# Mutating a minibinder against a bacterial TfoX/Sxy family protein

Target, a bacterial TfoX/Sxy family protein: MPYNEALAEKVRRALAGTEGLTEKKMFGGVAFLVDGAMCVGVDKDDLIVRCAKEETDALLAQEGVREFDLYGGRPMKGWLLLGPEATGTAAGFTAWIDFARGQALRPQKSAGRRPKTP

Starting binder: SAEARRQARWFDRLDDAVTAFQDAMAGTLRELRRAFRRVSRLIDESAELELSARQRRKLRDTRRDLRRLLREAEQ

Folding the sequences together gives this model.
């Protein structure tokens, strides 16, 4: 399934300058990673973002925020789909990109391996 | 039903394993290999579940994609 290349370019520009930024094809679309951690995915015209599992239900109440169901089984807690109603304005898009970047930079989301102790 | 509850518990475990793989992409290669094996084992276990053909296709695609990501990390 293709993804919206213009949307992916918009995400790429918004994340430009983020240290450790890489791109990988994932789940039929493209994912932007920060030091290996999932930041923003693009699937068709939707963005995919991570959140805390406990925040999932509250965030789903916002306009344009939908459940993410990768394998057709059931919705995944801690993952959100963001449609055009959430990201189609500059303010909405910027707010969600900032949210996603903050999620990817949080220590609890980084690898389980501790940094080397001096 | 009993089948529906079995699937729900299994999907909970699969969700956690796939999320753990994503988290492990920021970690060591050993952690990523372990996370992949966990996802792969769970997908093998699904043979005992009454999943749809579409669901089975998505599981195959998921394993394929994660295996590719692991191999890229190994290079």
């Amino acid at each position: 399934m293709p993804y919206n290349e213009a949307l992916a370019e918009k995400v790429r520009r918004a994340l430009a300058g983020t240290e450790g930024l890489t791109e990988k094809k994932m789940f039929g679309g493209v994912a932007f990673l920060v030091d290996g951690a999932m930041c923003v995915g693009v699937d068709k015209d939707d963005l995919i973002v991570r959140c805390a599992k406990e925040e999932t239900d509250a965030l789903l109440a916002q306009e344009g925020v939908r459940e993410f169901d990768l394998y057709g089984g059931r919705p995944m807690k801690g993952w959100l789909l963001l449609g055009p109603e959430a990201t189609g304005t500059a303010a909405g898009f910027t707010a969600w990109i900032d949210f996603a970047r903050g999620q990817a930079l949080r220590p609890q989301k980084s690898a389980g391996r501790r940094p080397k102790t001096p | 039903s009993a089948e529906a509850r079995r699937q729900a518990r299994w999907f909970d475990r699969l969700d956690d394993a796939v999320t753990a793989f994503q988290d492990a992409m920021a970690g060591t290669l050993r952690e990523l290999r372990r996370a992949f094996r966990r996802v792969s084992r769970l997908i093998d276990e699904s043979a005992e579940l009454e999943l749809s053909a579409r669901q089975r296709r998505k599981l195959r695609d998921t394993r394929r994609d994660l295996r590719r990501l692991l191999r890229e990390a190994e290079q």

All structures and binding effects here are computed predictions, not measurements.

## Contacts with the target's Tyr71, Arg50 and Met76

The first candidate changes binder leucine 59 to methionine and leucine 69 to tyrosine. Leu59 rests against the target's Tyr71, Leu69 against its Lys24 and Met26. The prediction flags this pair as probably looser than the parent, here the starting design. Tyr69 keeps both contacts, but Met59 only grazes Tyr71, so lost packing may be the cost.

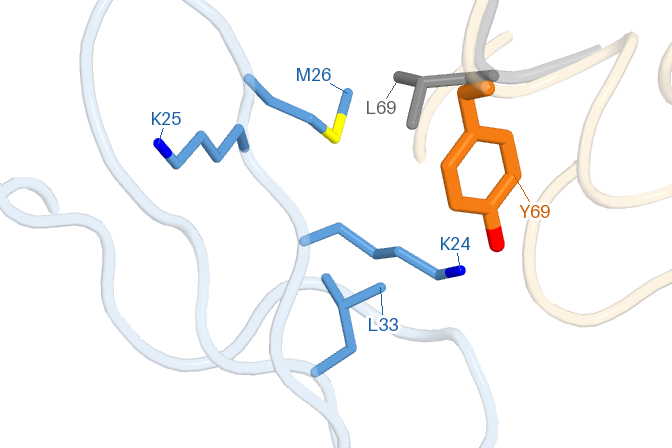
Leucine 69 to tyrosine, old side chain gray and new orange, with target Lys24 and Met26 in blue. The close-ups each come from a single predicted structure, whose polar contacts are dashed; the text follows the consensus of the predictions, so the two can differ.

Next, aspartate 23 goes to phenylalanine and glutamine 55 to glutamate. Asp23 forms a salt bridge with target Arg50, and Gln55 hydrogen-bonds to the backbone of target Gly72. With both in place, the binder is predicted to underperform the parent badly. No reliable binding pose emerges. Losing the charge pair is a plausible cause, though neither mutation is tested alone.

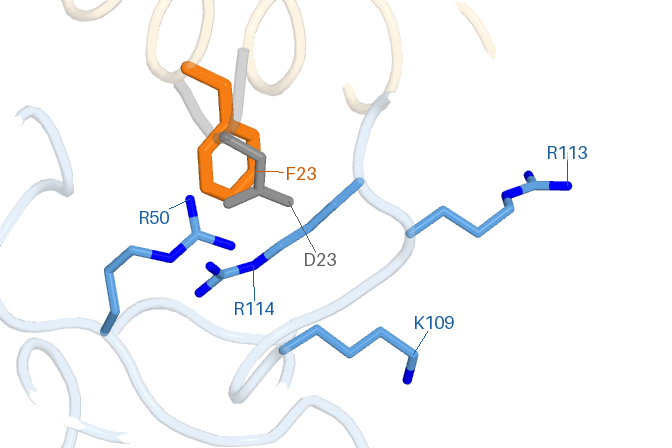
Aspartate 23 to phenylalanine, with target Arg50 and Lys109.

Phenylalanine 11 to tyrosine comes with aspartate 65 to glutamate. Phe11 lies against target Tyr71, Gly73 and Arg74, while Asp65 hardly reaches target Phe27 and Gly28. This binder is predicted to grip better and becomes the parent. Tyr11 keeps the same neighbors. Glu65 meets target Met26 and Phe27 and hydrogen-bonds to the latter's backbone, suggesting that its extra methylene supplies useful reach.

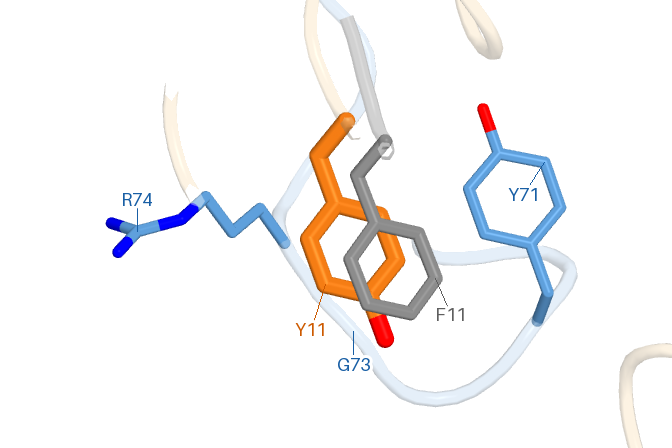
Phenylalanine 11 to tyrosine, with target Tyr71, Gly73 and Arg74.

In helix 1, aspartate 15 goes to threonine and alanine 20 to glutamate. Asp15 hydrogen-bonds to target Tyr71 and touches target Met76; Ala20 has no lasting contact. The mutations leave the predicted hold tighter, and both carry forward. Thr15 keeps only Met76, but binder Ala8 and Asp12 now press against target Arg74. Glu20 stays clear of the target, so the benefit may be indirect.

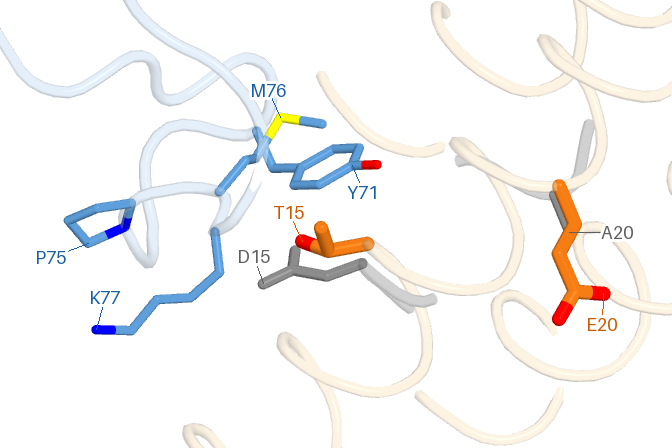
Aspartate 15 to threonine and alanine 20 to glutamate, with target Tyr71 and Met76.

Threonine 19 to tyrosine and leucine 59 to isoleucine alter, respectively, a hydrogen-bond partner of target Trp79 and a neighbor of target Tyr71. The candidate is flagged as probably far looser than the parent in the model. Tyr19 touches target Lys53 and Trp79 and bonds to the Lys77 backbone, but Ile59 loses Tyr71. The bulky ring may shift helix 1, or isoleucine's branching may fit poorly.

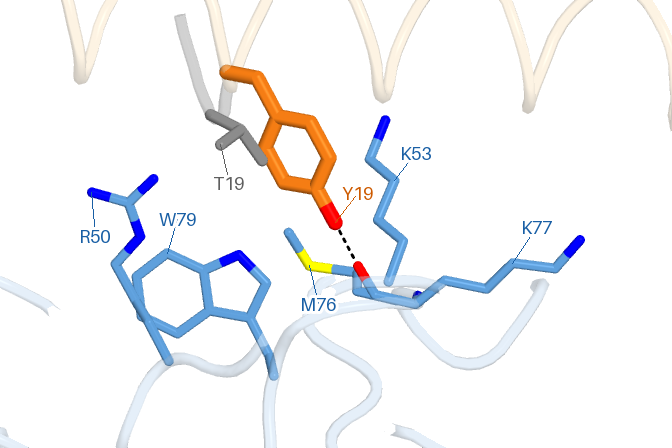
Threonine 19 to tyrosine, with target Lys53, Lys77 and Trp79.

## Around the target's Phe27 and Arg74

In helix 3, glutamate 65 goes to lysine and leucine 66 to aspartate. Both original residues touch target Phe27. With these in place, the binder is expected to fall far short of the parent. Its placement is uncertain, but a carboxylate is probably a poor substitute for leucine beside an aromatic ring.

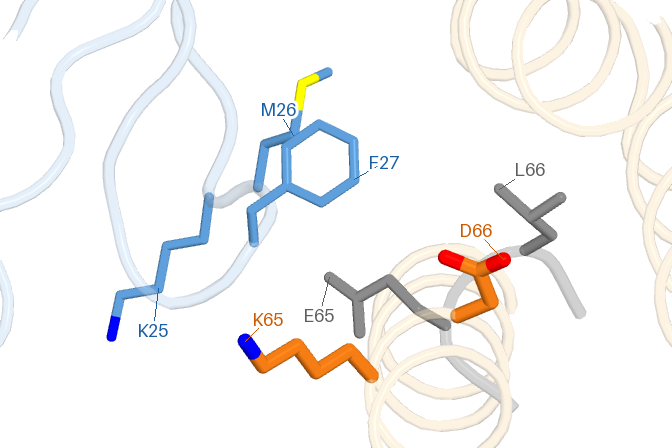
Glutamate 65 to lysine and leucine 66 to aspartate, with target Met26 and Phe27.

Aspartate 12 to leucine is paired with leucine 66 to methionine. Asp12 makes a salt bridge with target Arg74, and Leu66 leans on target Phe27. The computed grip is much worse. There is no dependable pose to inspect, although leucine's inability to pair with arginine's charge is a likely contributor.

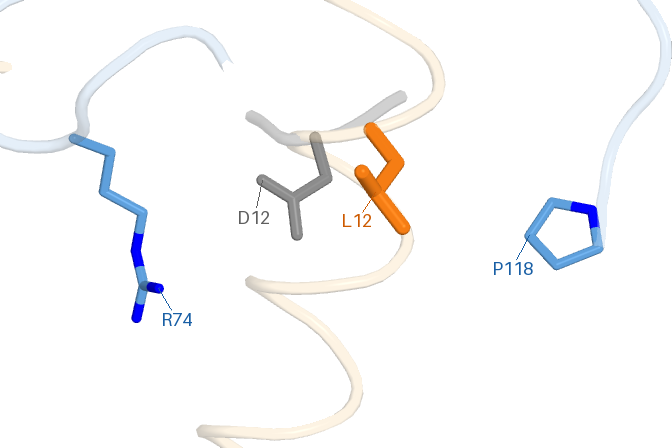
Aspartate 12 to leucine, with target Arg74 and Pro118.

The next candidate takes glutamate 65 to histidine and glutamate 72 to asparagine. Glu65 touches target Phe27, and Glu72 pairs with target Lys24. This leaves the modelled hold far looser. His65 still reaches Phe27, but the salt bridge disappears, as does binder Arg68's hydrogen bond to the backbone of target Lys25. Those polar links probably secure the end of helix 3.

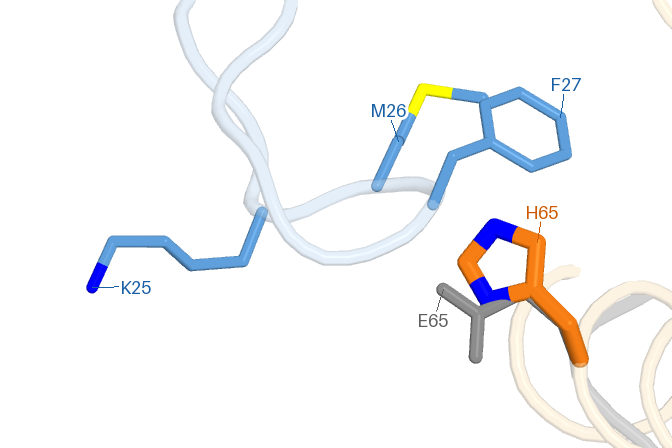
Glutamate 65 to histidine, with target Lys25, Met26 and Phe27.

Alanine 8 goes to lysine and alanine 26 to valine. Ala8 contacts target Arg74, while Ala26 sits against target Gly36 and Ala37. The prediction is that binding is probably much looser than the parent's. Lys8 brings a positive charge close to Arg74, suggesting repulsion. Val26 keeps both neighbors, so its share is unclear.

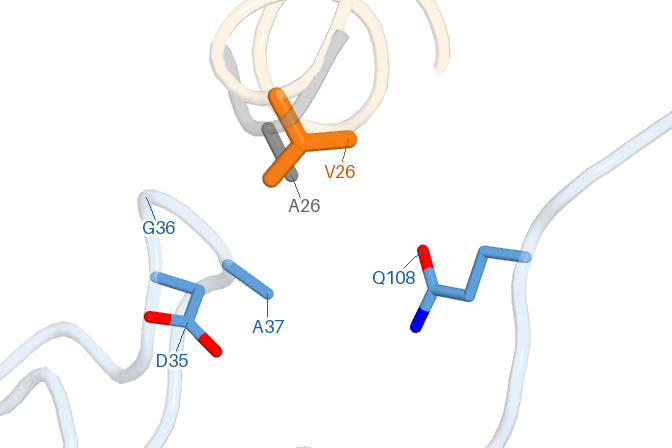
Alanine 26 to valine, with target Gly36 and Ala37.

Aspartate 12 to asparagine and leucine 14 to methionine change the partners of target Arg74 and Tyr71, respectively. With them in place, the modelled binder appears to trail the parent by a wide margin. Met14 retains Tyr71, whereas Asn12 makes no stable contact. Asparagine is close to aspartate in size, which points to the missing charge.

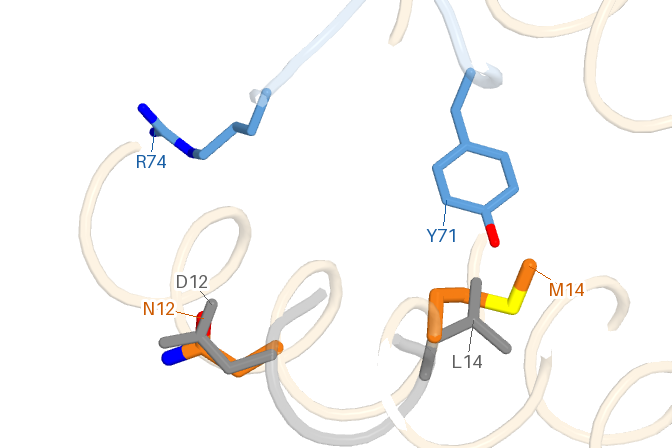
Leucine 14 to methionine and aspartate 12 to asparagine, with target Tyr71 and Arg74.

## The target's Tyr71 loop, Arg50 and Gly36

Glutamine 55 to glutamate now accompanies lysine 58 to arginine. Gln55 bonds to the backbone of target Gly72, and Lys58 lies along target Tyr71. This binder is predicted to grip better and takes over as parent. Glu55 only brushes the loop, Arg58 keeps Tyr71, and binder Leu69 gains contact with target Lys24. Arginine's flat guanidinium may suit the ring, but the contacts don't settle the cause.

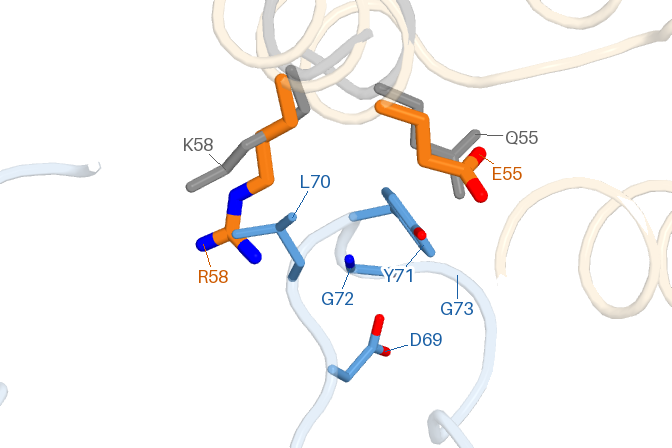
Lysine 58 to arginine and glutamine 55 to glutamate, with target Tyr71, Gly72 and Gly73.

Aspartate 23 goes to leucine and arginine 68 to histidine. Asp23 pairs with target Arg50, and Arg68 bonds to the backbone of target Lys25. The mutations leave the expected hold much looser. Both links vanish. Since Glu55 is tolerated in the parent, the earlier phenylalanine result also suggests that position 23 needs its acid.

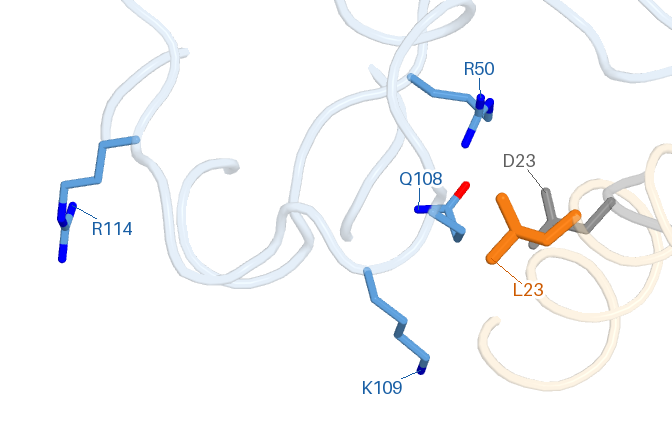
Aspartate 23 to leucine, with target Arg50 and Gln108.

Leucine 14 to tryptophan comes with arginine 54 to glutamine. Leu14 touches target Tyr71; Arg54 has no regular partner on the target. The prediction flags this as probably far looser than the parent. Trp14 still meets Tyr71, but binder Tyr11 loses it, and packing on target Arg74 thins. The large indole may crowd the loop.

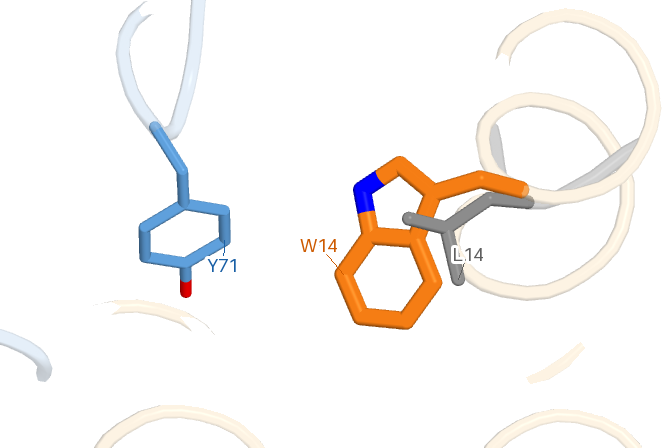
Leucine 14 to tryptophan, with target Tyr71.

Next come tyrosine 11 to valine and alanine 26 to leucine. Tyr11 spans target Tyr71, Gly73 and Arg74, and Ala26 faces target Gly36 and Ala37. With these in place, the binder is predicted to underperform the parent severely. No convincing pose results. Valine may be too small to cover the loop, leucine too large for its site, or both.

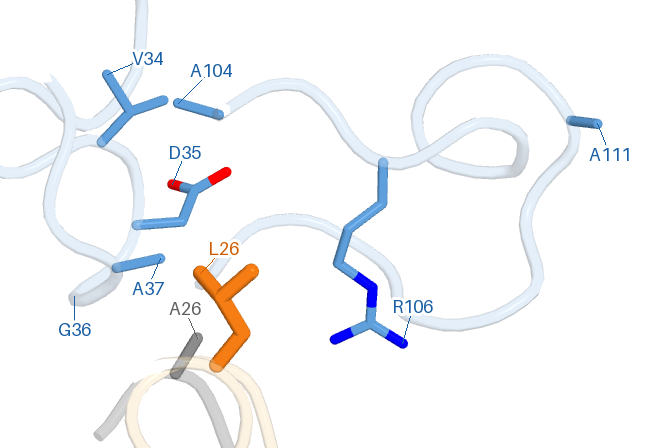
Alanine 26 to leucine, with target Asp35, Gly36 and Ala37.

Aspartate 12 to asparagine returns alongside alanine 26 to glycine, at the contacts with target Arg74 and with target Gly36 and Ala37. The predicted grip is far worse. Asn12 again loses Arg74, and Gly26 only skims the surface, so alanine's methyl may provide useful packing.

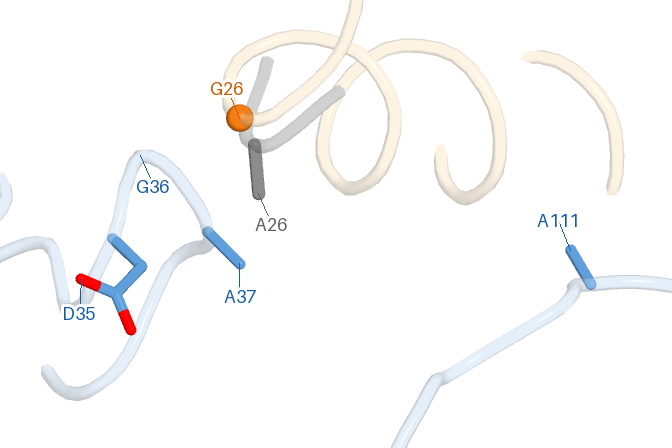
Alanine 26 to glycine, with target Asp35, Gly36 and Ala37.

Glutamate 31 goes to valine and glutamate 55 to aspartate. Glu31, in helix 2, has no persistent target contact, and Glu55 just grazes the target's Tyr71 loop. This leaves the computed hold far looser, with no trustworthy pose. The contacts don't explain it, though both replacements favor helices less than glutamate does.

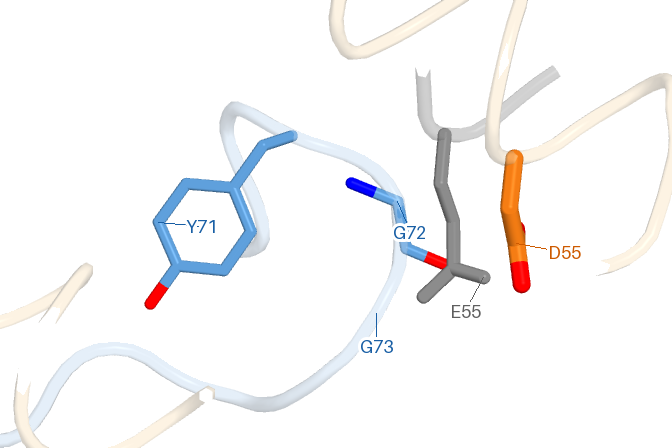
Glutamate 55 to aspartate, with target Tyr71, Gly72 and Gly73.

## The whole interface

The best design carries Tyr11, Thr15, Glu20, Glu55, Arg58 and Glu65, and is predicted to bind far better than the start: SAEARRQARWYDRLTDAVTEFQDAMAGTLRELRRAFRRVSRLIDESAELELSARERRRLRDTRRELRRLLREAEQ

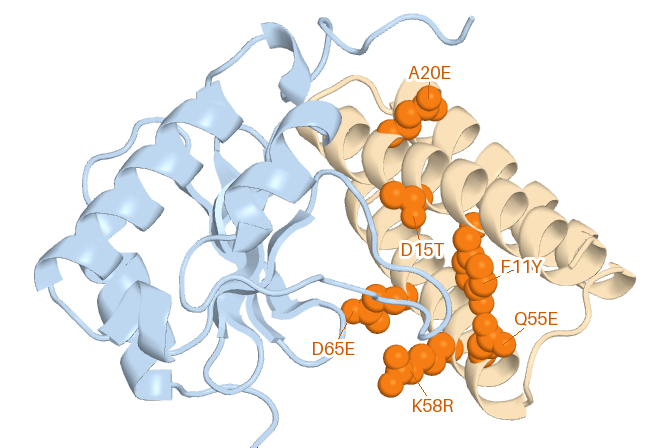
The final complex, target pale blue and binder pale orange, with mutated side chains as orange spheres.

The predictions favor binder acids at 12, 23 and 72, facing target Arg74, Arg50 and Lys24. Binder Asp16 also pairs with target Lys53, but is never varied. Around target Tyr71, they favor an aromatic residue at binder position 11, leucines at 14 and 59, and arginine at 58. Binder Glu65, Leu66 and Arg68 suit the target's Lys25 to Phe27 stretch, while compact Thr15, Thr19 and Ala26 suit its Met76, Trp79 and Gly36.

Because the mutations come in pairs, these preferences are inferences. They argue against removing the salt-bridging acids, placing positive charge beside target Arg74, putting a charge at binder position 66, adding bulk at 14 or 19, or resizing Ala26.